Interviewer: The target is a type II toxin-antitoxin system mRNA interferase toxin of the RelE/StbE family, from Bacteria candidate phyla.

Target sequence: MTIFYAKRFLKQYQKAPKYIHESFDERLKLFLENRSHPSLHYHPLHGPFEGKVSINVTGDWRTIFLEEKNGDLRFFAIGTHSELYK

Starting nanobody, numbered sequentially along the chain: QVQLVESGGGVVQAGGSLRLSCAASGSNLYFYRTAWYRQAPGNVRRLVAAIQPLTRITNYEDSVRGRFTISRDNAENTVSLQMNSLKPEDTAIYYCNVRPQSFDVDDSDSSWGQGTQVTVSS

Backbone model:
């Protein structure tokens, strides 16, 4: 399993506070253990993110990614709800 | 380009331990996939362990799972491979590798170390 990041995600990640970096790591571990965990709020997206999914990071922060059939993950964005859906 | 310097290889008896280290300069390893590969004589280079960028998520080849541990030290800009319960079949040249994990159109700065020999005697 390999994780890939879009340039947009990396820019957003670098601007995010340290507690978001730590939360992202922990939420991703939880997702890999149990993708259906209720606290993740895993759901498919529509519109500009059609075909992608969202999980909660913490608070109002979300991350948007695609799961490939081989188990690889492709992360497109991370940010607050309002930042991601402007 | 990232420059990588491996150390820690050597000769050890079966059941012993070694710790490999890979020091990087030119880039922050936190943003790169960092991995150890090994190549035994007459074989292709194969993945041993990897640590994903931005996280502490790791992957291991099945034959080393539970015996080997990959770790990244962000302050020292190093990646290490702790090898316990070594077996003669672990004998190989071990290579440190880094590569960016961007899927956008981005030039790879993939880099390899020079390799360090690990020899496990029975």
């Amino acid at each position: 399993m390999t994780i890939f990041y879009a340039k947009r995600f990396l820019k957003q990640y670098q601007k995010a506070p340290k507690y978001i970096h730590e939360s992202f790591d922990e939420r991703l571990k939880l997702f890999l253990e149990n993708r259906s965990h209720p606290s993740l709020h895993y759901h498919p997206l529509h519109g500009p993110f059609e075909g992608k999914v969202s999980i909660n990071v913490t608070g109002d922060w979300r991350t948007i990614f695609l799961e490939e059939k081989n188990g690889d993950l492709r992360f497109f964005a991370i940010g607050t709800h309002s930042e991601l859906y402007k | 380009q990232v420059q990588l310097v491996e150390s820690g290889g050597g000769v050890v008896q079966a059941g012993g331990s070694l710790r490999l280290s890979c020091a990087a300069s030119g880039s922050n390893l936190y943003f790169y996939r960092t991995a150890w590969y090994r190549q035994a004589p007459g074989n292709v280079r194969r993945l041993v362990a990897a640590i994903q960028p931005l996280t502490r998520i790791t992957n291991y080849e099945d034959s080393v799972r539970g015996r080997f541990t990959i770790s990244r030290d962000n302050a020292e800009n190093t990646v290490s491979l702790q090898m316990n319960s070594l077996k003669p079949e672990d004998t190989a040249i071990y290579y440190c590798n880094v590569r960016p994990q961007s899927f956008d159109v981005d030039d790879s700065d993939s880099s390899w170390g020079q390799g360090t020999q690990v020899t496990v005697s029975s």

Designer: All structures and outcomes here are computed predictions, not laboratory measurements.

Interviewer: Rate Thr55Gly in the binder's CDR2: helps, hurts, or neutral?

Designer: It hurts predicted binding. Thr55 rests against Phe24 on a target helix, and glycine yields no reliable pose. Removing the side chain probably costs that packing and loosens the loop. The starting design remains the parent.

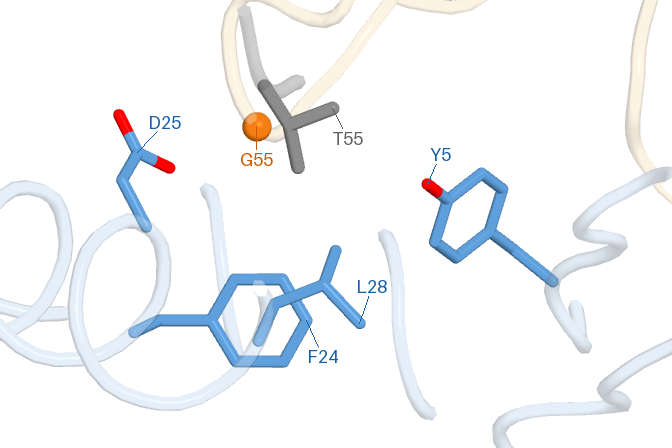
Thr55Gly near target Phe24, Asp25 and Leu28, with the old side chain gray, the new one orange and target residues blue. Each close-up shows one of several predicted models, with close polar atoms joined by dashes; the text goes by what most predictions agree on, which may be fewer bonds.

Interviewer: True or false: Ile57Asp/Val105Trp strengthens binding.

Designer: False; predicted binding gets much weaker, with no dependable pose. In the parent, Ile57 lies against target Leu28 and Leu32, while Val105 in CDR3 grazes target Lys7. A charge would plausibly suit those leucines poorly, but either replacement could be responsible.

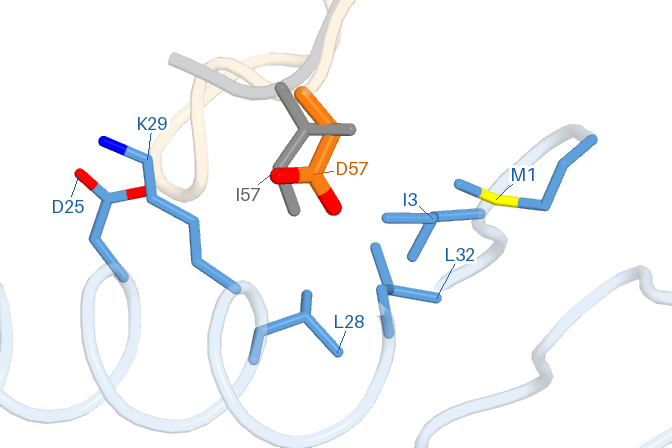
Ile57Asp, overlaid on the parent's pose, near target Leu28, Lys29 and Leu32.

Interviewer: Your verdict on Thr55Met: a help, a hindrance, or neither?

Designer: Neither, in the prediction. Methionine keeps target Phe24 and also reaches Ile3, Asp25 and Leu28. Binder Phe31 and Gln101 gain contacts, while Pro53 loses its backbone hydrogen bond to target Tyr5. Touching more of the target brings no net benefit, so threonine stays.

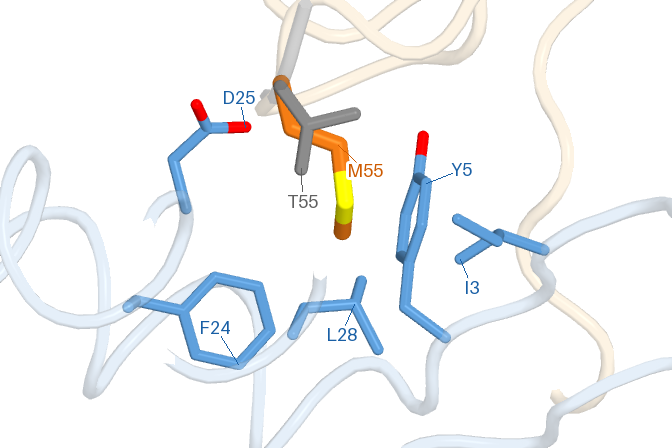
Thr55Met among target Ile3, Phe24, Asp25 and Leu28.

Interviewer: What's the effect of Leu54Phe?

Designer: Negative, as modelled. Leu54 in CDR2 nestles among target Tyr5, Phe9 and Tyr13, its backbone hydrogen-bonding to Tyr13. With phenylalanine the pose becomes uncertain, suggesting that this aromatic cluster needs a particular shape as well as hydrophobicity.

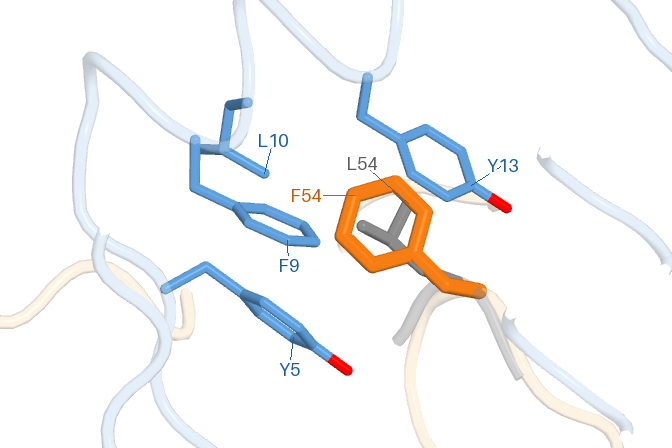
Leu54Phe beside target Tyr5, Phe9 and Tyr13.

Interviewer: How do you rate Phe31Val/Leu54Ile?

Designer: It hurts predicted binding badly, and no convincing pose emerges. Phe31 in CDR1 normally leans on target Gln14, and valine has less reach. Isoleucine branches closer to the backbone than Leu54 does, which may suit the aromatic cluster poorly. This step cannot separate the two.

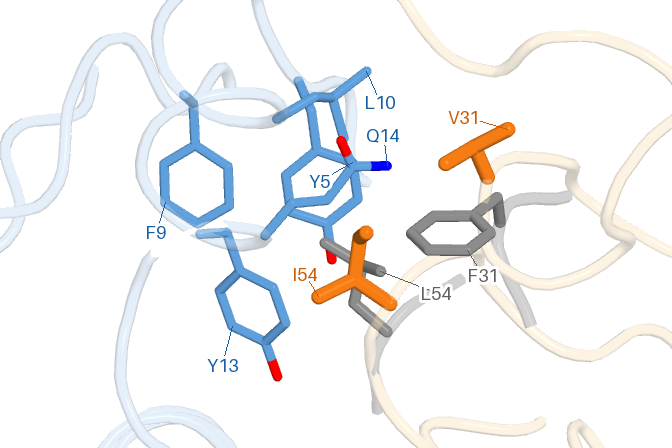
Phe31Val/Leu54Ile near target Tyr5, Phe9, Tyr13 and Gln14.

Interviewer: True or false: Pro100Ser strengthens binding.

Designer: True, predicted binding improves, and this becomes the parent. Neither residue at this CDR3 position holds a steady contact with the target, so contacts don't explain the gain. Releasing proline's backbone constraint may let the neighboring residues settle better.

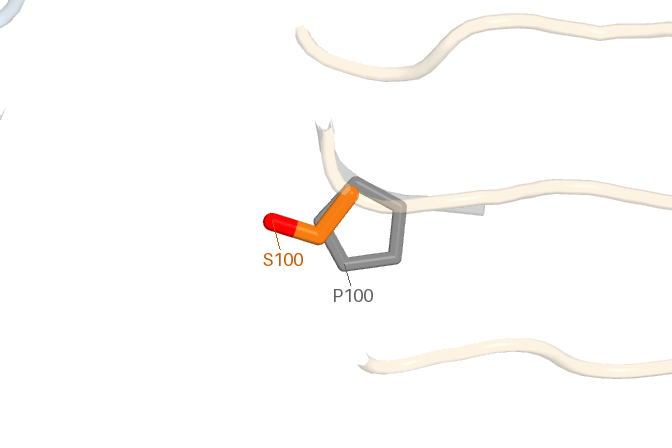
Pro100Ser, with no target residue close enough to draw.

Interviewer: Is Phe103Val a help, a hindrance, or neither?

Designer: A predicted hindrance. Phe103 in CDR3 spreads across target Phe4, Tyr5, Ala6, Arg74 and Phe76, and pairs backbone to backbone with Tyr5. Valine loses that bond and the Arg74 contact. Binder Leu54 also loses its bond to target Tyr13, and Asp104 its packing against target Lys7. Valine seems too small for this broad surface.

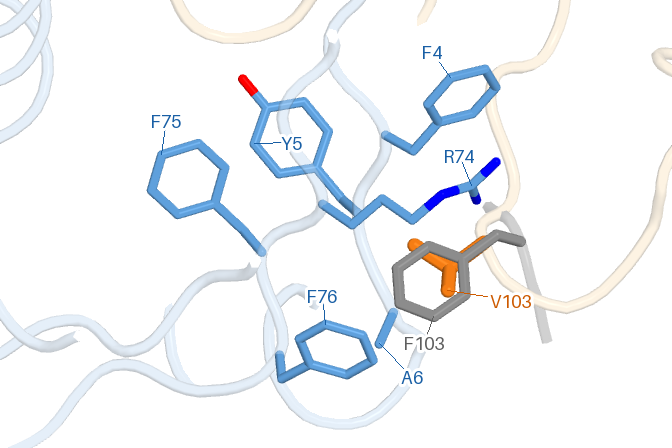
Phe103Val against target Phe4, Tyr5, Ala6, Arg74 and Phe76.

Interviewer: What's the effect of Phe31Met/Gln52Asn?

Designer: Neutral, by prediction, so the parent stays. Methionine still meets target Gln14. In CDR2, asparagine preserves glutamine's amide, its packing against target Ile3 and its bond to that residue's backbone. Binder Asn59 gains a backbone partner in target Met1, while Leu54 loses its bond to target Tyr13.

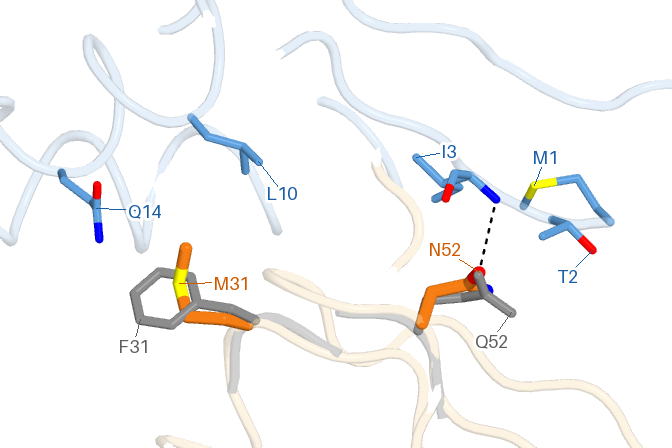
Phe31Met/Gln52Asn near target Ile3 and Gln14.

Interviewer: Rate Arg56Phe/Asp104Glu: helps, hurts, or neutral?

Designer: It hurts greatly in the prediction, leaving no trustworthy pose. Arg56 in CDR2 forms a salt bridge and a backbone hydrogen bond with target Asp25, though it sits near the positive Lys29. Asp104 touches target Ala6 and Lys7 and bonds to Lys7's backbone. Phenylalanine cannot form a salt bridge and glutamate may overreach; their separate costs are unclear.

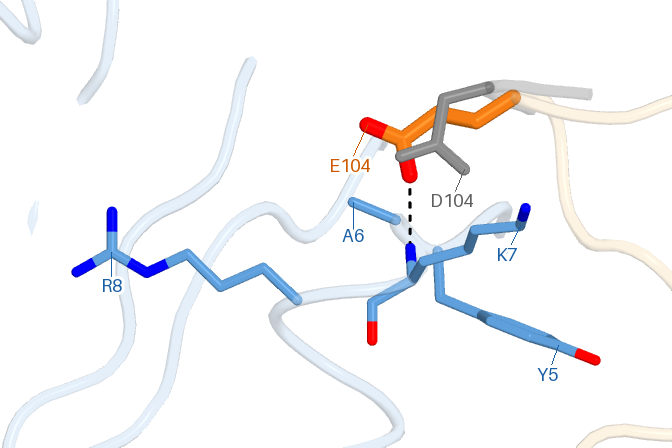
Asp104Glu near target Ala6, Lys7 and Arg8.

Interviewer: True or false: Arg56Tyr strengthens binding.

Designer: False; predicted binding gets far weaker, again without a reliable pose. Tyrosine gives up the charge pairing with target Asp25, and its bulky ring probably sits badly on this charged helix face.

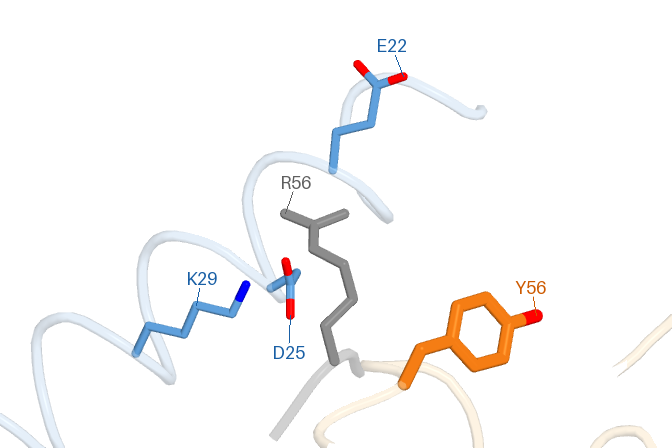
Arg56Tyr near target Glu22, Asp25 and Lys29.

Interviewer: And your verdict on Arg56Thr?

Designer: A large predicted help, making this the parent. Threonine keeps the backbone bond to target Asp25, packs against it, and hydrogen-bonds to both Asp25 and Lys29. The salt bridge is gone, but so is the like charge beside Lys29. Tyrosine removes that charge too, so threonine's compact polar shape probably matters.

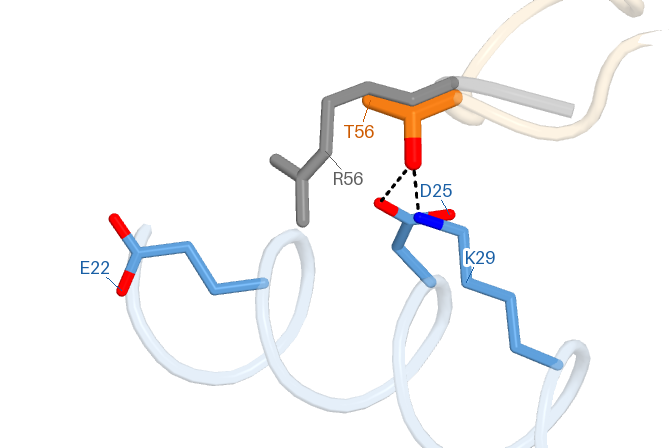
Arg56Thr near target Glu22, Asp25 and Lys29.

Interviewer: The effect of Leu54Ile on its own?

Designer: Negative, and strongly so in the prediction. Isoleucine keeps target Tyr5 and Tyr13 but trades Phe9 for Phe24, and binder Gln52 loses a bond to target Met1's backbone. Even an isomer of leucine seems to fit differently, which could account for the earlier result with Phe31Val/Leu54Ile.

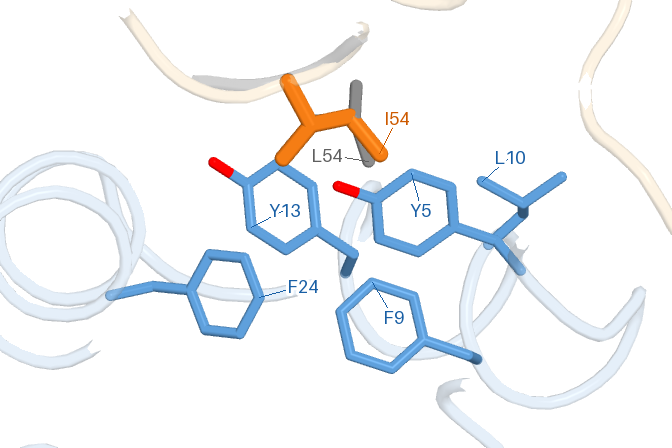
Leu54Ile among target Tyr5, Phe9, Tyr13 and Phe24.

Interviewer: How does Tyr30Ser/Phe103Tyr rate?

Designer: It hurts computed binding. Tyr30 in CDR1 both packs against and hydrogen-bonds to target Tyr13, whereas serine makes no lasting contact. Tyr103 keeps all of phenylalanine's contacts. That points toward position 30, although the added hydroxyl at 103 could also carry a cost.

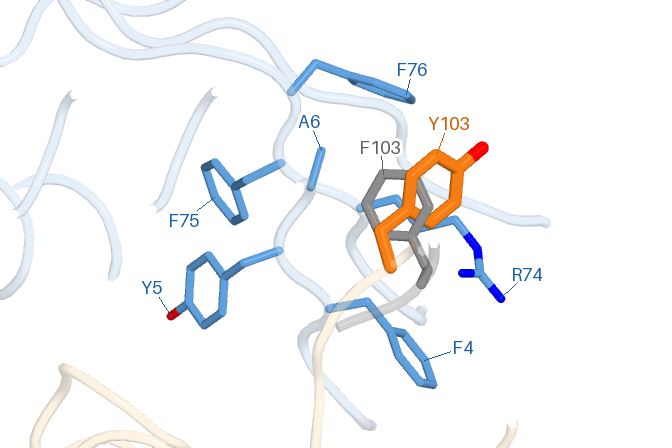
Phe103Tyr against target Phe4, Tyr5, Arg74 and Phe76.

Interviewer: True or false: Pro53Leu strengthens binding.

Designer: False; modelled binding gets much weaker. Leucine keeps proline's packing and backbone bond with target Tyr5, and binder Ser102 gains a bond to Tyr5's backbone. However, Phe31 leaves target Gln14 and Gln101 stops packing against target Phe4. Proline may hold CDR2 in a shape that seats the other loops.

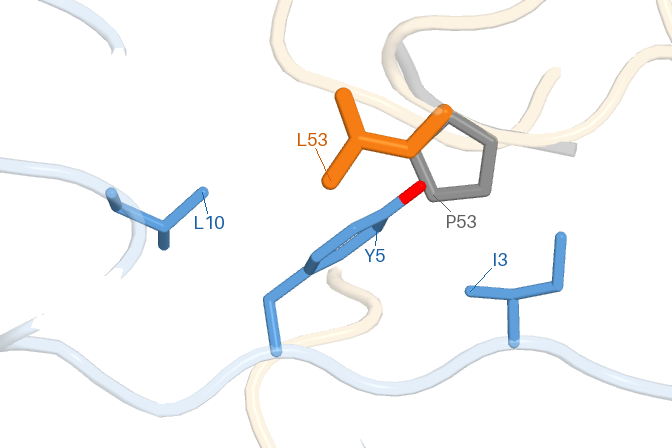
Pro53Leu near target Ile3, Tyr5 and Leu10.

Interviewer: Would you call Asn59Val a help, a hindrance, or neither?

Designer: Neither, really, as predicted. Both side chains only brush target Met1, so this edge of CDR2 seems to have little at stake. Asparagine stays.

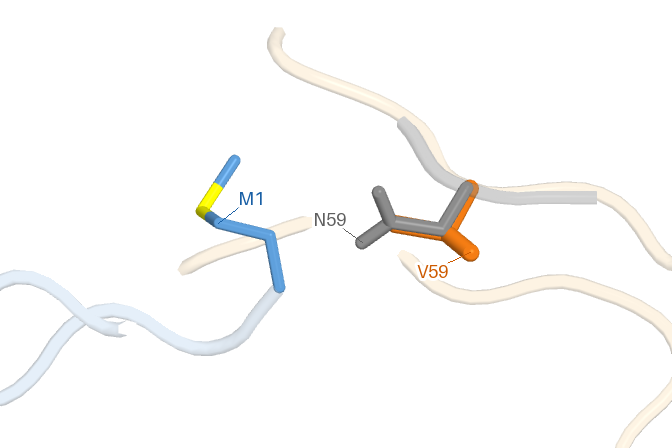
Asn59Val beside target Met1.

Interviewer: What's the effect of Tyr30Gly?

Designer: Negative, the prediction says. Glycine loses both the packing and the hydrogen bond with target Tyr13, and a new bond from binder Ser102 to target Tyr5's backbone doesn't compensate. With position 30 changed alone, this supports the inference that its tyrosine contributes.

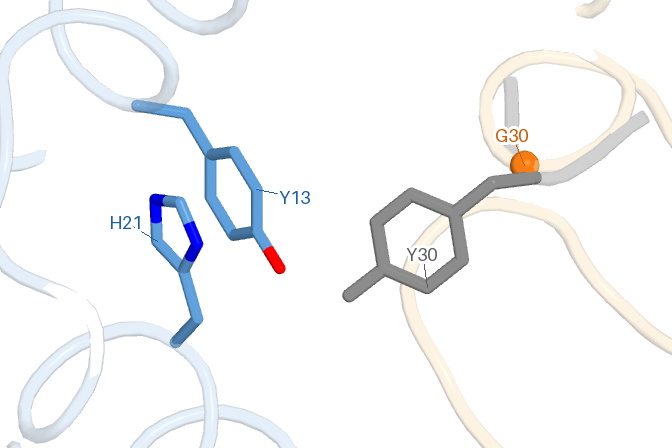
Tyr30Gly near target Tyr13 and His21.

Interviewer: Rate Gln52His: helps, hurts, or neutral?

Designer: It hurts predicted binding. Gln52 hydrogen-bonds to the backbone of target Met1 and Ile3. Histidine lies against Met1, Thr2 and Ile3 but makes neither bond. Since asparagine keeps the Ile3 bond, an amide seems better matched to this exposed backbone.

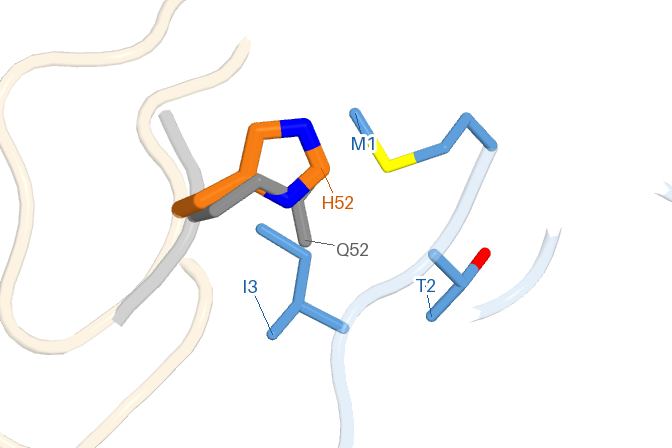
Gln52His beside target Met1, Thr2 and Ile3.

Interviewer: True or false: Phe31Tyr/Ser102Thr strengthens binding.

Designer: True, predicted binding improves, and both replacements enter the parent. Tyr31 meets target Gln14 as phenylalanine does. In CDR3, Ser102 only skims target Tyr5 and Leu10, whereas threonine packs against Lys7 and Leu10. Its extra methyl may fill a gap, but neither replacement appears alone, so the credit is unresolved.

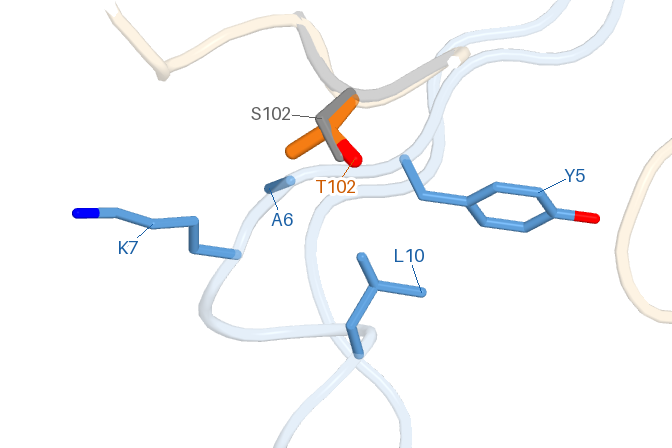
Ser102Thr near target Tyr5, Lys7 and Leu10.

Interviewer: Your verdict on Thr55Tyr?

Designer: A severe predicted hindrance. Tyrosine gives up target Phe24 for Ile3, Asp25 and Leu28, and binder Gln52 loses its Ile3 packing and its bonds to target Met1 and Ile3. Flexible methionine is tolerated here, so the rigid ring probably crowds the site.

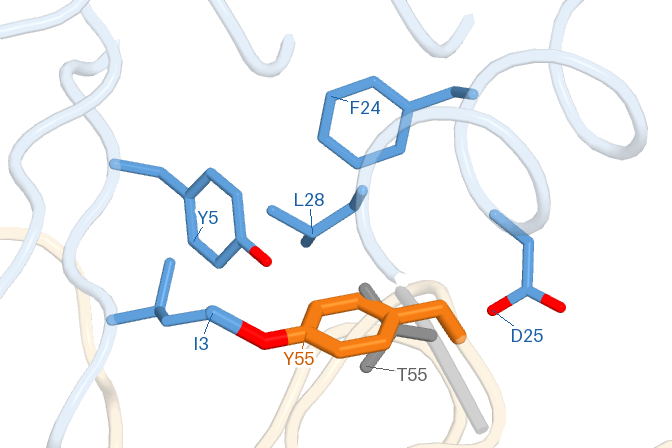
Thr55Tyr among target Ile3, Phe24, Asp25 and Leu28.

Interviewer: Which design comes out best overall?

Designer: The one carrying Phe31Tyr/Arg56Thr/Pro100Ser/Ser102Thr. It is predicted to bind far better than the starting nanobody, and its interface is modelled with confidence.

Its sequence is: QVQLVESGGGVVQAGGSLRLSCAASGSNLYYYRTAWYRQAPGNVRRLVAAIQPLTTITNYEDSVRGRFTISRDNAENTVSLQMNSLKPEDTAIYYCNVRSQTFDVDDSDSSWGQGTQVTVSS

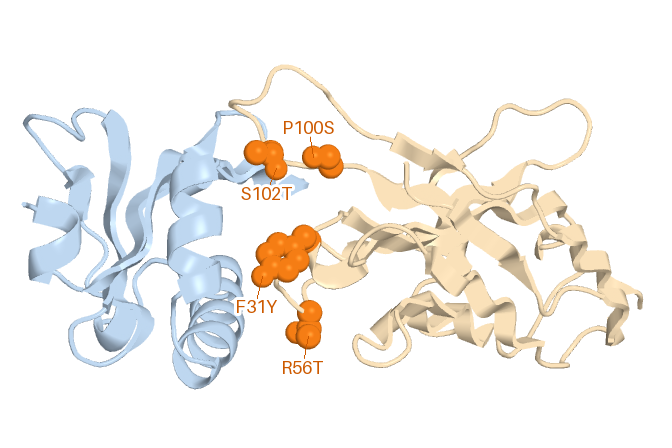
The whole final complex, with the target pale blue, the binder pale orange and side chains that differ from the start as orange spheres.

Interviewer: What does this target want from a binder?

Designer: The predictions favor a closely fitted CDR2: an amide at 52 for the target's N-terminal backbone, proline at 53 against target Tyr5, and leucine at 54 among the target's aromatic rings. Position 55 suits a modest or flexible side chain against target Phe24. At 56, small, neutral threonine serves both target Asp25 and Lys29. Ile57 covers target Leu28 and Leu32, though its importance is not isolated.

In CDR3, they favor a broad ring at 103 over target Phe4, Arg74 and Phe76, with the backbones of 101 and 103 bonding to target Tyr5, and serine over proline at 100. In CDR1, Tyr30 engages target Tyr13. Tyr31 and Thr102 are favored as a pair, while position 59 appears permissive.

They disfavor tyrosine at 55 or 56, glycine at 30 or 55, histidine at 52, leucine at 53, isoleucine or phenylalanine at 54, and valine at 103. Extra contact is a poor guide here when it costs existing hydrogen bonds or packing.